Interface mutations in a nanobody designed against an adenine-specific DNA methylase domain protein

This site mixes hydrophobic and charged chemistry. Leucine, isoleucine, proline and aromatic side chains lie among arginines and acidic residues, on helices and loops, so a binder must cover nonpolar surface without leaving charges stripped of water and unpaired. The target is a protein containing an adenine-specific DNA methylase domain, and the binder is a nanobody with three binding loops, CDR1 to CDR3. All structures and effects on binding described here come from computer prediction, and none is measured.

Target sequence: MLRLGGKMKFTSEKVNELLGVDEAFKVPDKLMLIMMNREKREQTFKKFLEVERDTSFDWFHEYFESEQAERKTKKQDFTPDSVSDIMAGIVGNADTYFESAAGTGGIAIRHWRHDLIENHNPFSYEPSDDFMVLEEKSERALPFLLFNLSIRGINAIVIHGDSLSREVNNVYYLLNDKNDFLAFSTVNVMPQNRTTMAEFNVSRYIDSPIDHIEADINMWRDNVGNKYDFAAKFIEKYSKLKGISHYDTRTD

Starting nanobody: QVQLQESGGGLVQAGGSLRLSCTVSGRILDLDVIGWFRQAAGKGREFVAAMLWNGSSTYHTDSVKGRFTISKDSAKNTMYLQMNSLKPEDTAVYYCAHRFRPGRNLGAERFDNWGQGTQVTVSS

Folding the sequences together gives this model.
């Protein structure tokens, strides 16, 4: 399908306009603030969707070509067995997509769309049928990754950190608590404590914790229906991990 | 923005066949859902069949499975409902409907754009 509209529609100038910034270099910081504010985030999503409804591709590709080149000089193919075991424990035996250098999510989006067509019945599909675990080191790419996942209603864990050293800034999770393909995912941050260090194979946390939760776990349970097993394990694990923020991250 | 126009309805004897057309204008995306509903006199709109616009998947309600086939002609931006082995119970106004994106729950309330409807009458 030859489409120039989406790429032409989201120039740097248009993105700056939609996000309310006057210079492109300000976009990552501004977008992160928007992503952490549900009301502003969803209003912003609606503005982007008025420009383009085609969510089959990453609208920010042109903006981030230089970022992708820089990240390719880092190790990108490493997933320790212990990380895989922890992730399996959180999501159970569901189909889990893993990517250790997700960037703005371009490859993850293509996987999600391909999987929807090829591996699911699109007329019975629910967001709880899929789950992603993504790692991204770049602070500049992170808000675009969160944007791309949330606007598509994807359920995911996003580990902001170094996939090799396992020094982690924060762990985000996105949950489509309505379990509705037409809904946006909530954006939430895991607490920093020994339990989450074990669950996500964190050697240490390197940023201050963020106390931010939007997800309605009861709504999620009500909406999951017969696919509750996957989502219930995720919710139950999170409920056990949610607690008072701790500074036990100093364990060397 | 997306506009839909049905045609092809009419009177047919039980056991006969009829093909409905739905002409689509406006921008419709590959993974948008387009389909058919029907409304018998005194009843609500009932889901009949749907497809993804890219043609990769179709779905038919049980009462028409094997008898009705949804398809499209991309060159003409037209969706079809081929109805075979028609029964008096199939008598209804048939509507073409469209919504953005796939997903479960094919109730009428989940569809954004509708055609005007075309009458199908199946006589005994």
């Amino acid at each position: 399908m030859l489409r120039l509209g989406g790429k032409m529609k989201f120039t740097s100038e248009k993105v700056n306009e939609l996000l309310g910034v006057d210079e492109a270099f300000k976009v990552p910081d501004k977008l992160m603030l928007i992503m952490m504010n549900r009301e502003k985030r969803e209003q912003t999503f609606k503005k982007f969707l008025e420009v383009e409804r085609d969510t089959s591709f990453d609208w920010f590709h042109e903006y981030f070509e230089s970022e992708q080149a820089e990240r390719k000089t880092k190790k990108q193919d490493f997933t320790p067995d212990s990380v895989s075991d922890i992730m399996a424990g959180i999501v159970g035996n569901a189909d889990t997509y893993f990517e250790s250098a997700a960037g703005t999510g371009g490859i993850a989006i293509r996987h999600w769309r391909h999987d929807l067509i090829e591996n699911h019945n699109p007329f019975s599909y629910e967001p709880s049928d899929d789950f992603m675990v993504l790692e991204e080191k770049s602070e500049r790419a992170l808000p675009f990754l969160l944007f791309n996942l949330s606007i598509r209603g994807i359920n995911a864990i996003v580990i902001h950190g170094d996939s090799l050293s396992r020094e982690v800034n924060n762990v985000y999770y996105l949950l489509n608590d309505k379990n509705d393909f037409l809904a946006f995912s909530t954006v939430n941050v895991m607490p920093q404590n020994r339990t989450t260090m074990a669950e996500f194979n964190v050697s240490r946390y390197i940023d201050s914790p963020i106390d931010h939760i939007e997800a309605d776990i009861n709504m999620w349970r009500d909406n999951v229906g017969n696919k509750y097993d996957f989502a219930a394990k995720f919710i139950e694990k999170y409920s056990k991990l949610k607690g008072i923020s701790h500074y036990d991250t100093r364990t060397d | 923005q997306v506009q839909l126009q049905e045609s092809g309805g009419g009177l047919v004897q039980a056991g006969g066949s009829l093909r409905l057309s739905c002409t689509v204008s406006g921008r419709i995306l590959d993974l948008d859902v387009i389909g058919w509903f029907r409304q018998a006199a005194g009843k609500g709109r009932e889901f009949v069949a749907a497809m993804l616009w890219n043609g990769s998947s179709t779905y038919h309600t049980d009462s028409v499975k094997g008898r009705f086939t949804i398809s499209k002609d991309s060159a003409k931006n037209t969706m079809y409902l081929q109805m075979n082995s028609l029964k008096p119970e199939d008598t209804a106004v048939y509507y073409c409907a469209h919504r953005f994106r796939p997903g479960r729950n094919l109730g009428a309330e989940r569809f954004d754009n509708w055609g005007q409807g075309t009458q199908v009458t199946v006589s005994s």

Numbering runs sequentially along each chain and follows no antibody scheme. Mutations are always in the binder, and each mutant is built on and compared with the best design so far, initially the starting nanobody.

(1) The L31Y/G103R mutant is predicted to bind far worse than the starting design. Beforehand, binder Leu31 in CDR1 rests against target Arg113 and Ile117, and Gly103 in CDR3 forms a main-chain hydrogen bond with target Pro122. The mutant yields no reliable model of the complex. Either larger side chain could crowd the interface, and neither is kept.

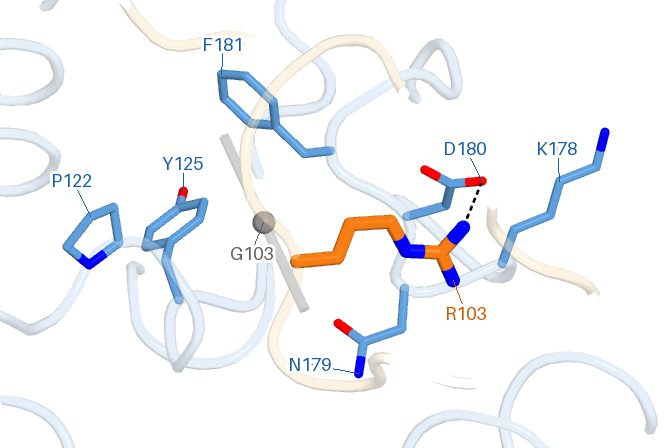
G103R near target Pro122, Tyr125, Asp180 and Phe181, with the old side chain gray, the new one orange and target residues blue. These views use one predicted model apiece and draw its polar contacts as dashes; the text follows the consensus of the predictions, so the two can differ.

(2) R27E with R101I makes for a much weaker binder in the prediction. Arg27 in CDR1 loses its salt bridge to target Glu52 and its backbone hydrogen bond to target Arg53, plausibly because glutamate is repelled by the nearby acidic residues. Ile101 in CDR3 still meets target Phe181 and Leu182, but binder Arg104 loses its main-chain bond to target Tyr125. Both mutations are dropped.

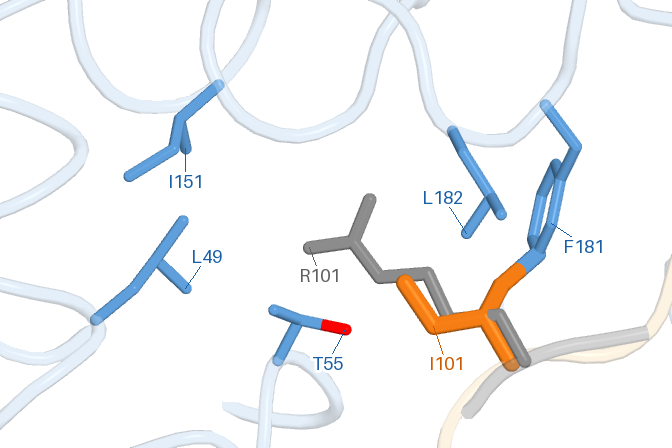
R101I with target Thr55, Ile151, Phe181 and Leu182.

(3) The S57V/P102R mutant is computed to be a far poorer binder than the best design so far. Ser57 in CDR2 and Pro102 in CDR3 both lie against target Pro122, and Pro102 also meets target Phe181. No dependable binding mode emerges for the mutant. Exchanging a compact, rigid ring for a long cation may disrupt this nonpolar contact, although valine could also contribute. Neither is retained.

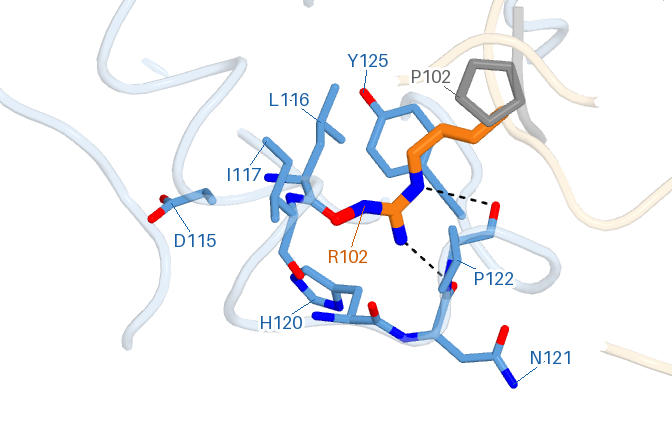
P102R with target Leu116, Ile117, Pro122 and Tyr125.

(4) F100V with R104S is predicted to enhance affinity. Both lie in CDR3. Val100 contacts target Arg53, as phenylalanine did. Ser104 gives up the salt bridge to target Glu126 but preserves contact with target Ser124 and the main-chain bond to target Tyr125. That salt bridge appears dispensable, though the contacts do not explain the gain. This mutant becomes the best design so far.

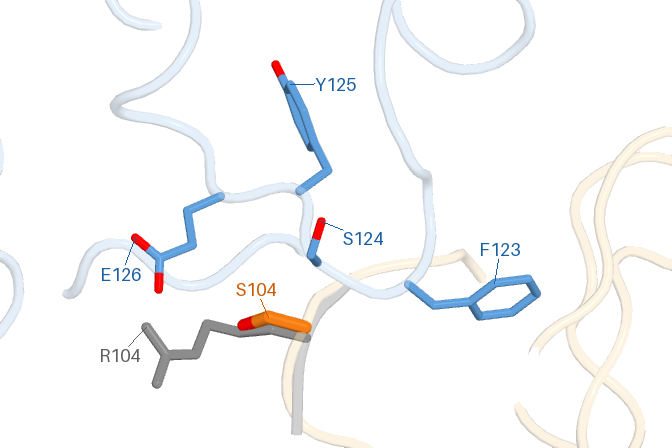
R104S beside target Phe123, Ser124, Tyr125 and Glu126.

(5) When L29R and V100A are introduced, predicted affinity falls steeply. Leu29 in CDR1 had covered target Arg53 and Asp54, with binder Val100 also against Arg53. The new complex cannot be modelled with confidence. An added positive charge and reduced nonpolar cover around that target arginine are both possible causes. Leu29 and Val100 stay.

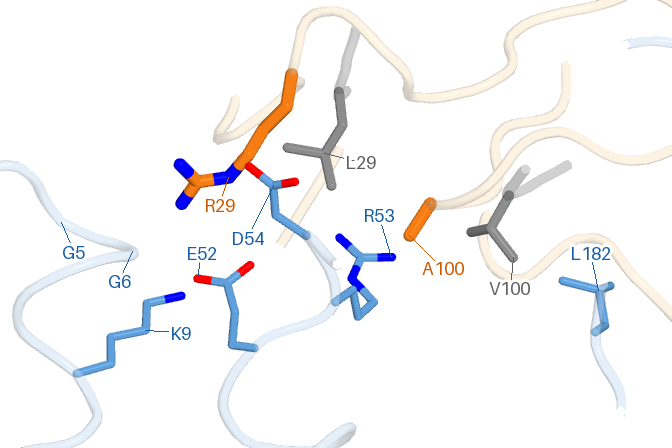
L29R and V100A with target Glu52, Arg53, Asp54 and Leu182.

(6) With I28F and N54G, the nanobody is expected to bind better than the best design so far. Position 28 in CDR1 only grazes target Arg53, and position 54 in CDR2 only grazes target Ile117, before and after mutation. The gains lie elsewhere: binder Leu31 now reaches target Trp112 and Leu116, and binder Leu52 reaches Ile117. The loops may settle more closely onto this hydrophobic helix. Both mutations are carried forward.

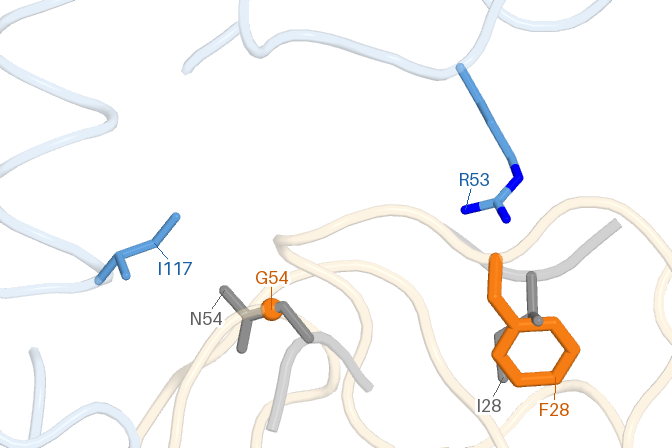
I28F and N54G with target Arg53 and Ile117.

(7) According to the prediction, the D30A/T58F mutant binds worse than the best design so far. Asp30 in CDR1 forms a salt bridge with target Arg113, which alanine cannot supply. Phe58 in CDR2 remains as marginal to target Phe123 as threonine was. The lost charge pair is the likelier cause, but it is not tested alone. The pair is discarded.

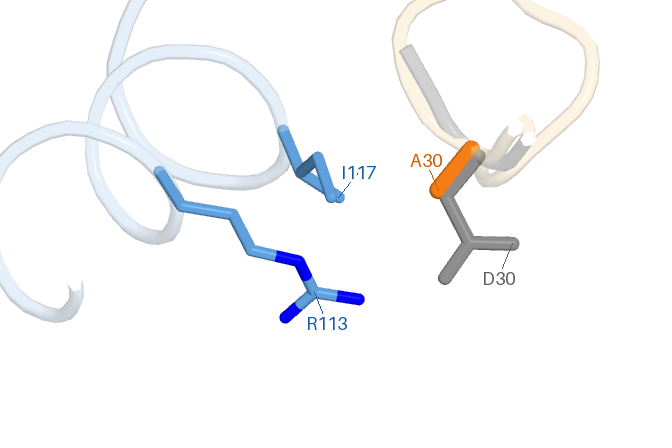
D30A beside target Arg113 and Ile117.

(8) L29Y with L52F gives a much poorer predicted binder. Tyr29 retains the contacts with target Arg53 and Asp54, and Phe52 in CDR2 adds target Leu116 to Ile117 and Pro122. However, the nanobody shifts on the target: its Arg27 loses salt bridges to target Glu52 and Asp54, and its Leu31 leaves Ile117. Despite some new contacts, the rings seem too bulky for the earlier fit. Both leucines stay.

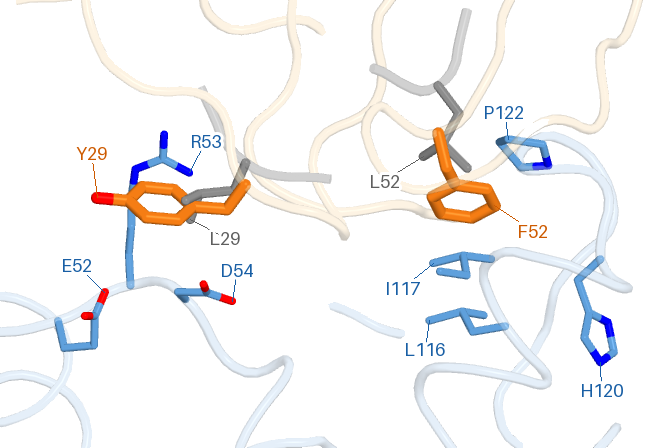
L52F and L29Y with target Arg53, Asp54, Leu116, Ile117 and Pro122.

(9) The N105A/D112P mutant is modelled as a better binder than the best design so far. In CDR3, Ala105 just brushes target Phe123, where asparagine made no lasting contact, and position 112 makes none in either form. Elsewhere, binder Val2, Leu31 and Ser57 gain contacts with target Arg53, Ser56 and Phe123, respectively. Binder Arg27 loses its salt bridge to target Glu52 but also escapes the like charge of target Lys9. An indirect effect on loop shape is plausible, and both mutations are adopted.

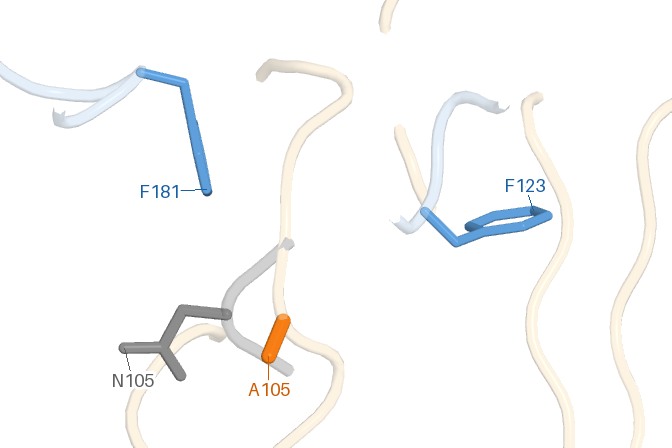
N105A near target Phe123 and Phe181.

(10) Y59L with R99T is predicted to lower affinity sharply. Leu59 in CDR2 still meets target Phe123, though without an aromatic face. Thr99 in CDR3 loses the contact that arginine made with target Phe181, presumably being too short, and binder Arg101 loses a hydrogen bond to target Thr55. Neither mutation is kept.

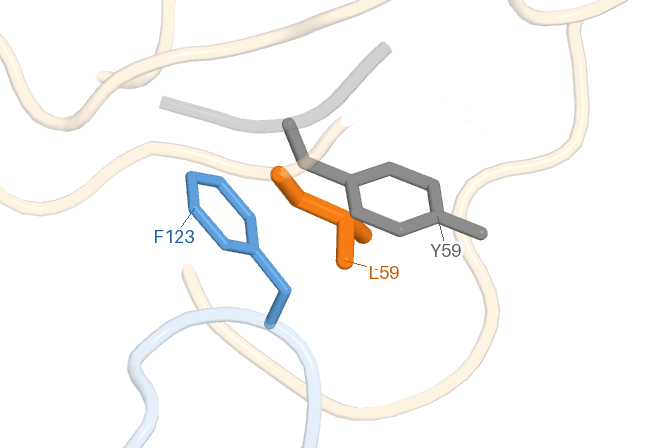
Y59L beside target Phe123.

(11) When G54N and G103D are made together, computed affinity drops greatly. The restored Asn54 scarcely reaches target Ile117. Asp103 meets target Phe181, but forfeits glycine's main-chain bond to target Pro122 and brings a negative charge close to target Asp180. Both effects are probably unfavorable, although reversing the earlier N54G may also matter. Both glycines remain.

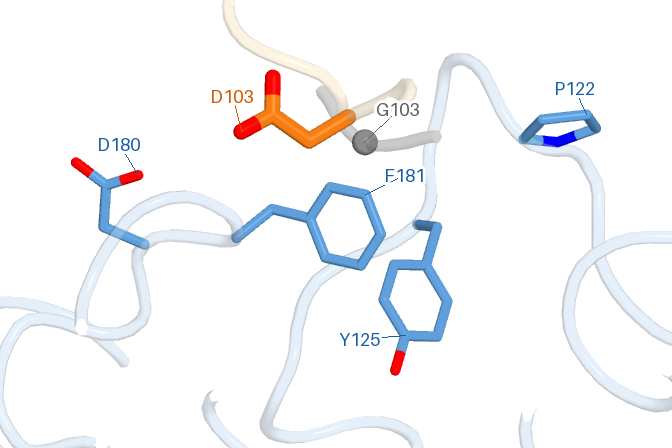
G103D with target Pro122, Tyr125, Asp180 and Phe181.

(12) With M51N and G103F, the nanobody likely ranks far below the best design so far. Position 51 in CDR2 stays peripheral to target Phe123. Phe103 lies against target Asp180 and Phe181, but the bond to target Pro122 again disappears, and binder Arg110 leaves Phe181. Positive, negative and aromatic replacements at 103 all accompany large losses, suggesting a need for glycine's size or backbone freedom, though each has a partner mutation. This pair is dropped.

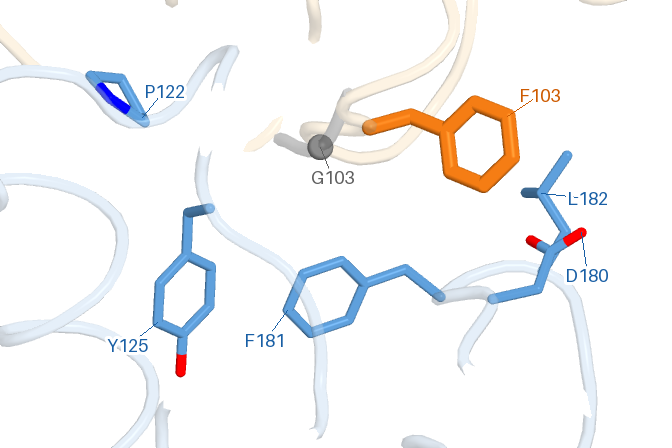
G103F with target Pro122, Asp180, Phe181 and Leu182.

(13) The D32S/G55Y mutant is predicted to bind much more weakly. Asp32 in CDR1 forms a salt bridge with target Arg53, whereas serine makes no stable contact. Binder Val2 and Arg27 also lose hold of Arg53. Tyr55 in CDR2 gains contact with target Ile117, but this apparently cannot offset the loosening around the arginine, and may itself disturb the loop. Neither is carried forward.

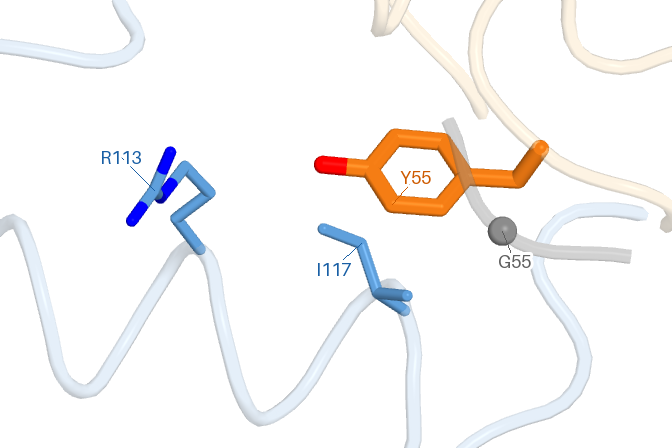
G55Y near target Arg113 and Ile117.

(14) V33L with L106S makes a far worse binder in the model. Val33 in CDR1 and Leu106 in CDR3 both contact target Phe123. Leu33 extends to target Pro122 as well, but the small, polar Ser106 loses contact. The binder moves, and its Ser104 no longer bonds to target Tyr125. Rearranging the hydrophobic cover of Phe123 probably unseats CDR3, and the pair is set aside.

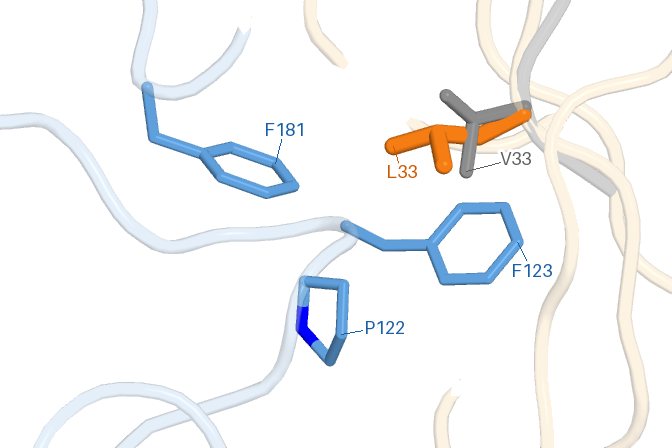
V33L with target Pro122, Phe123 and Phe181, the old binder superimposed on the new pose.

(15) The S57T/S104R mutant is expected to be a much weaker binder than the best design so far. Thr57 keeps serine's contacts with target Pro122 and Phe123, and Arg104 restores the salt bridge to target Glu126, while binder Val2 leaves target Arg53. The contacts do not account for so large a loss. It agrees with mutant 4 in favoring Ser104, but branching at 57, also present in mutant 3, could be responsible. Both serines stay.

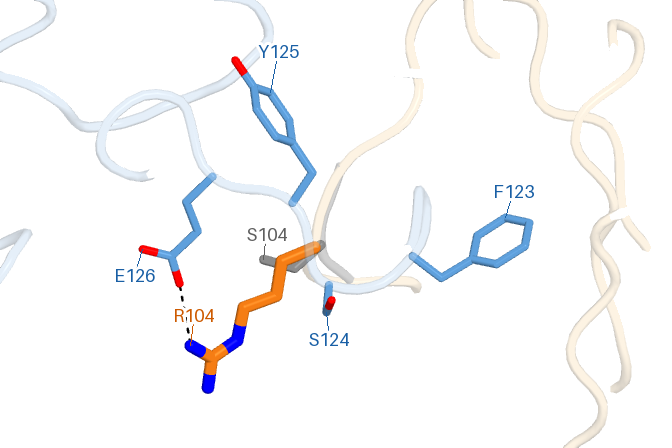
S104R beside target Phe123, Ser124, Tyr125 and Glu126.

(16) L52F with P102L is computed to reduce affinity severely. Phe52 again adds contact with target Leu116. Pro102 had rested on target Leu116 and Pro122, whereas Leu102 lies against target Thr55 instead. The binder is displaced, its Leu31 leaving target Ile117 and its Ser57 leaving Pro122. Both mutants containing Phe52 shift, which suggests that the ring overfills this space, though losing the proline may add to the effect. Neither is retained.

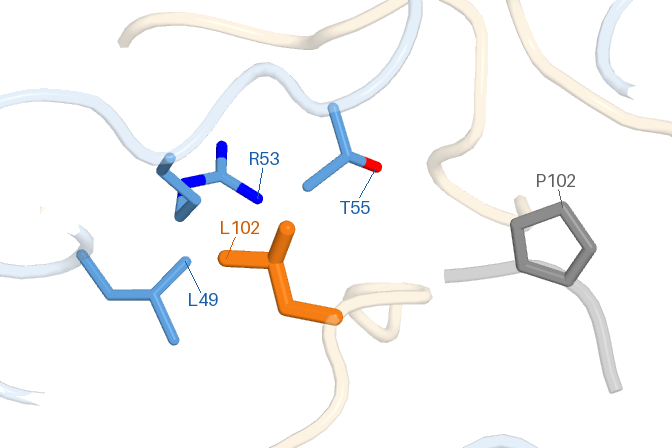
P102L with target Leu49, Arg53 and Thr55, the old binder superimposed on the new pose.

(17) When R99Q and V100F are introduced, predicted affinity falls a long way. Gln99 only skims target Phe181 and Leu182, and binder Arg101 loses its bond to target Thr55, as in mutant 10. Phe100 makes fuller contact with target Arg53 than valine does, but binder Val2 loses contact there. The recurring pattern suggests that Arg99 helps organize CDR3, although Phe100 may share responsibility. Both mutations are dropped.

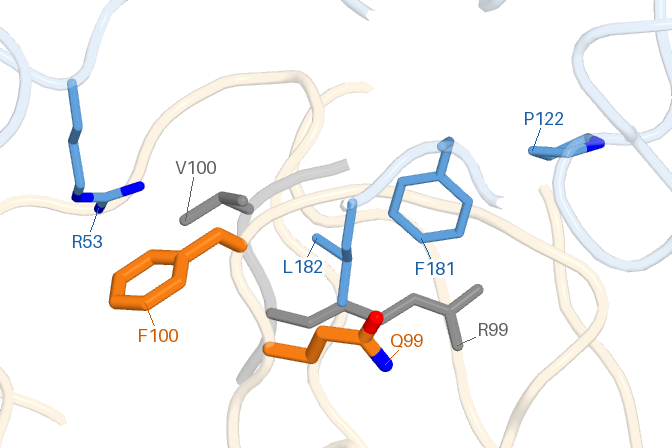
R99Q and V100F with target Arg53, Pro122, Phe181 and Leu182.

The best design overall is mutant 9, which carries I28F, N54G, F100V, R104S, N105A and D112P. It is predicted to bind far better than the starting nanobody, and its interface is modelled with confidence.

Final nanobody: QVQLQESGGGLVQAGGSLRLSCTVSGRFLDLDVIGWFRQAAGKGREFVAAMLWGGSSTYHTDSVKGRFTISKDSAKNTMYLQMNSLKPEDTAVYYCAHRVRPGSALGAERFPNWGQGTQVTVSS

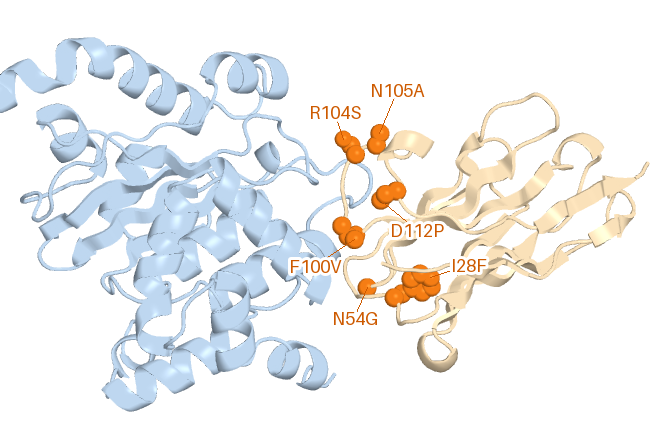
The final complex, with the target pale blue, the binder pale orange and side chains that differ from the start shown as orange spheres.

The predictions favor a close hydrophobic fit with selected charge pairs, although paired mutations leave every single-position preference an inference. Binder Leu31, Leu52 and Pro102 cover the patch formed by target Trp112, Leu116, Ile117 and Pro122, where moderate nonpolar side chains fare better than the larger ones tried. Binder Val33, Ser57, Tyr59 and Leu106 surround target Phe123. Gly103 and a small residue at 104 allow main-chain bonding to target Pro122 and Tyr125.

Among the charges, the models favor binder Asp30 and Asp32 opposite target Arg113 and Arg53, with Leu29 alongside Arg53 and Arg27 opposite Asp54. Binder Arg99, Arg101 and Arg110 gather around target Phe181, with Arg101 supplying hydrogen bonds and Arg110 pairing with target Asp180.

The predictions disfavor replacing Gly103 or Pro102, enlarging Leu52, shortening Arg99 and removing the CDR1 aspartates. They also give no reason to pursue salt bridges to target Glu52 or Glu126, which the best design lacks. The favored mutations instead fall at positions with little direct contact, or reduce a side chain while preserving the central fit.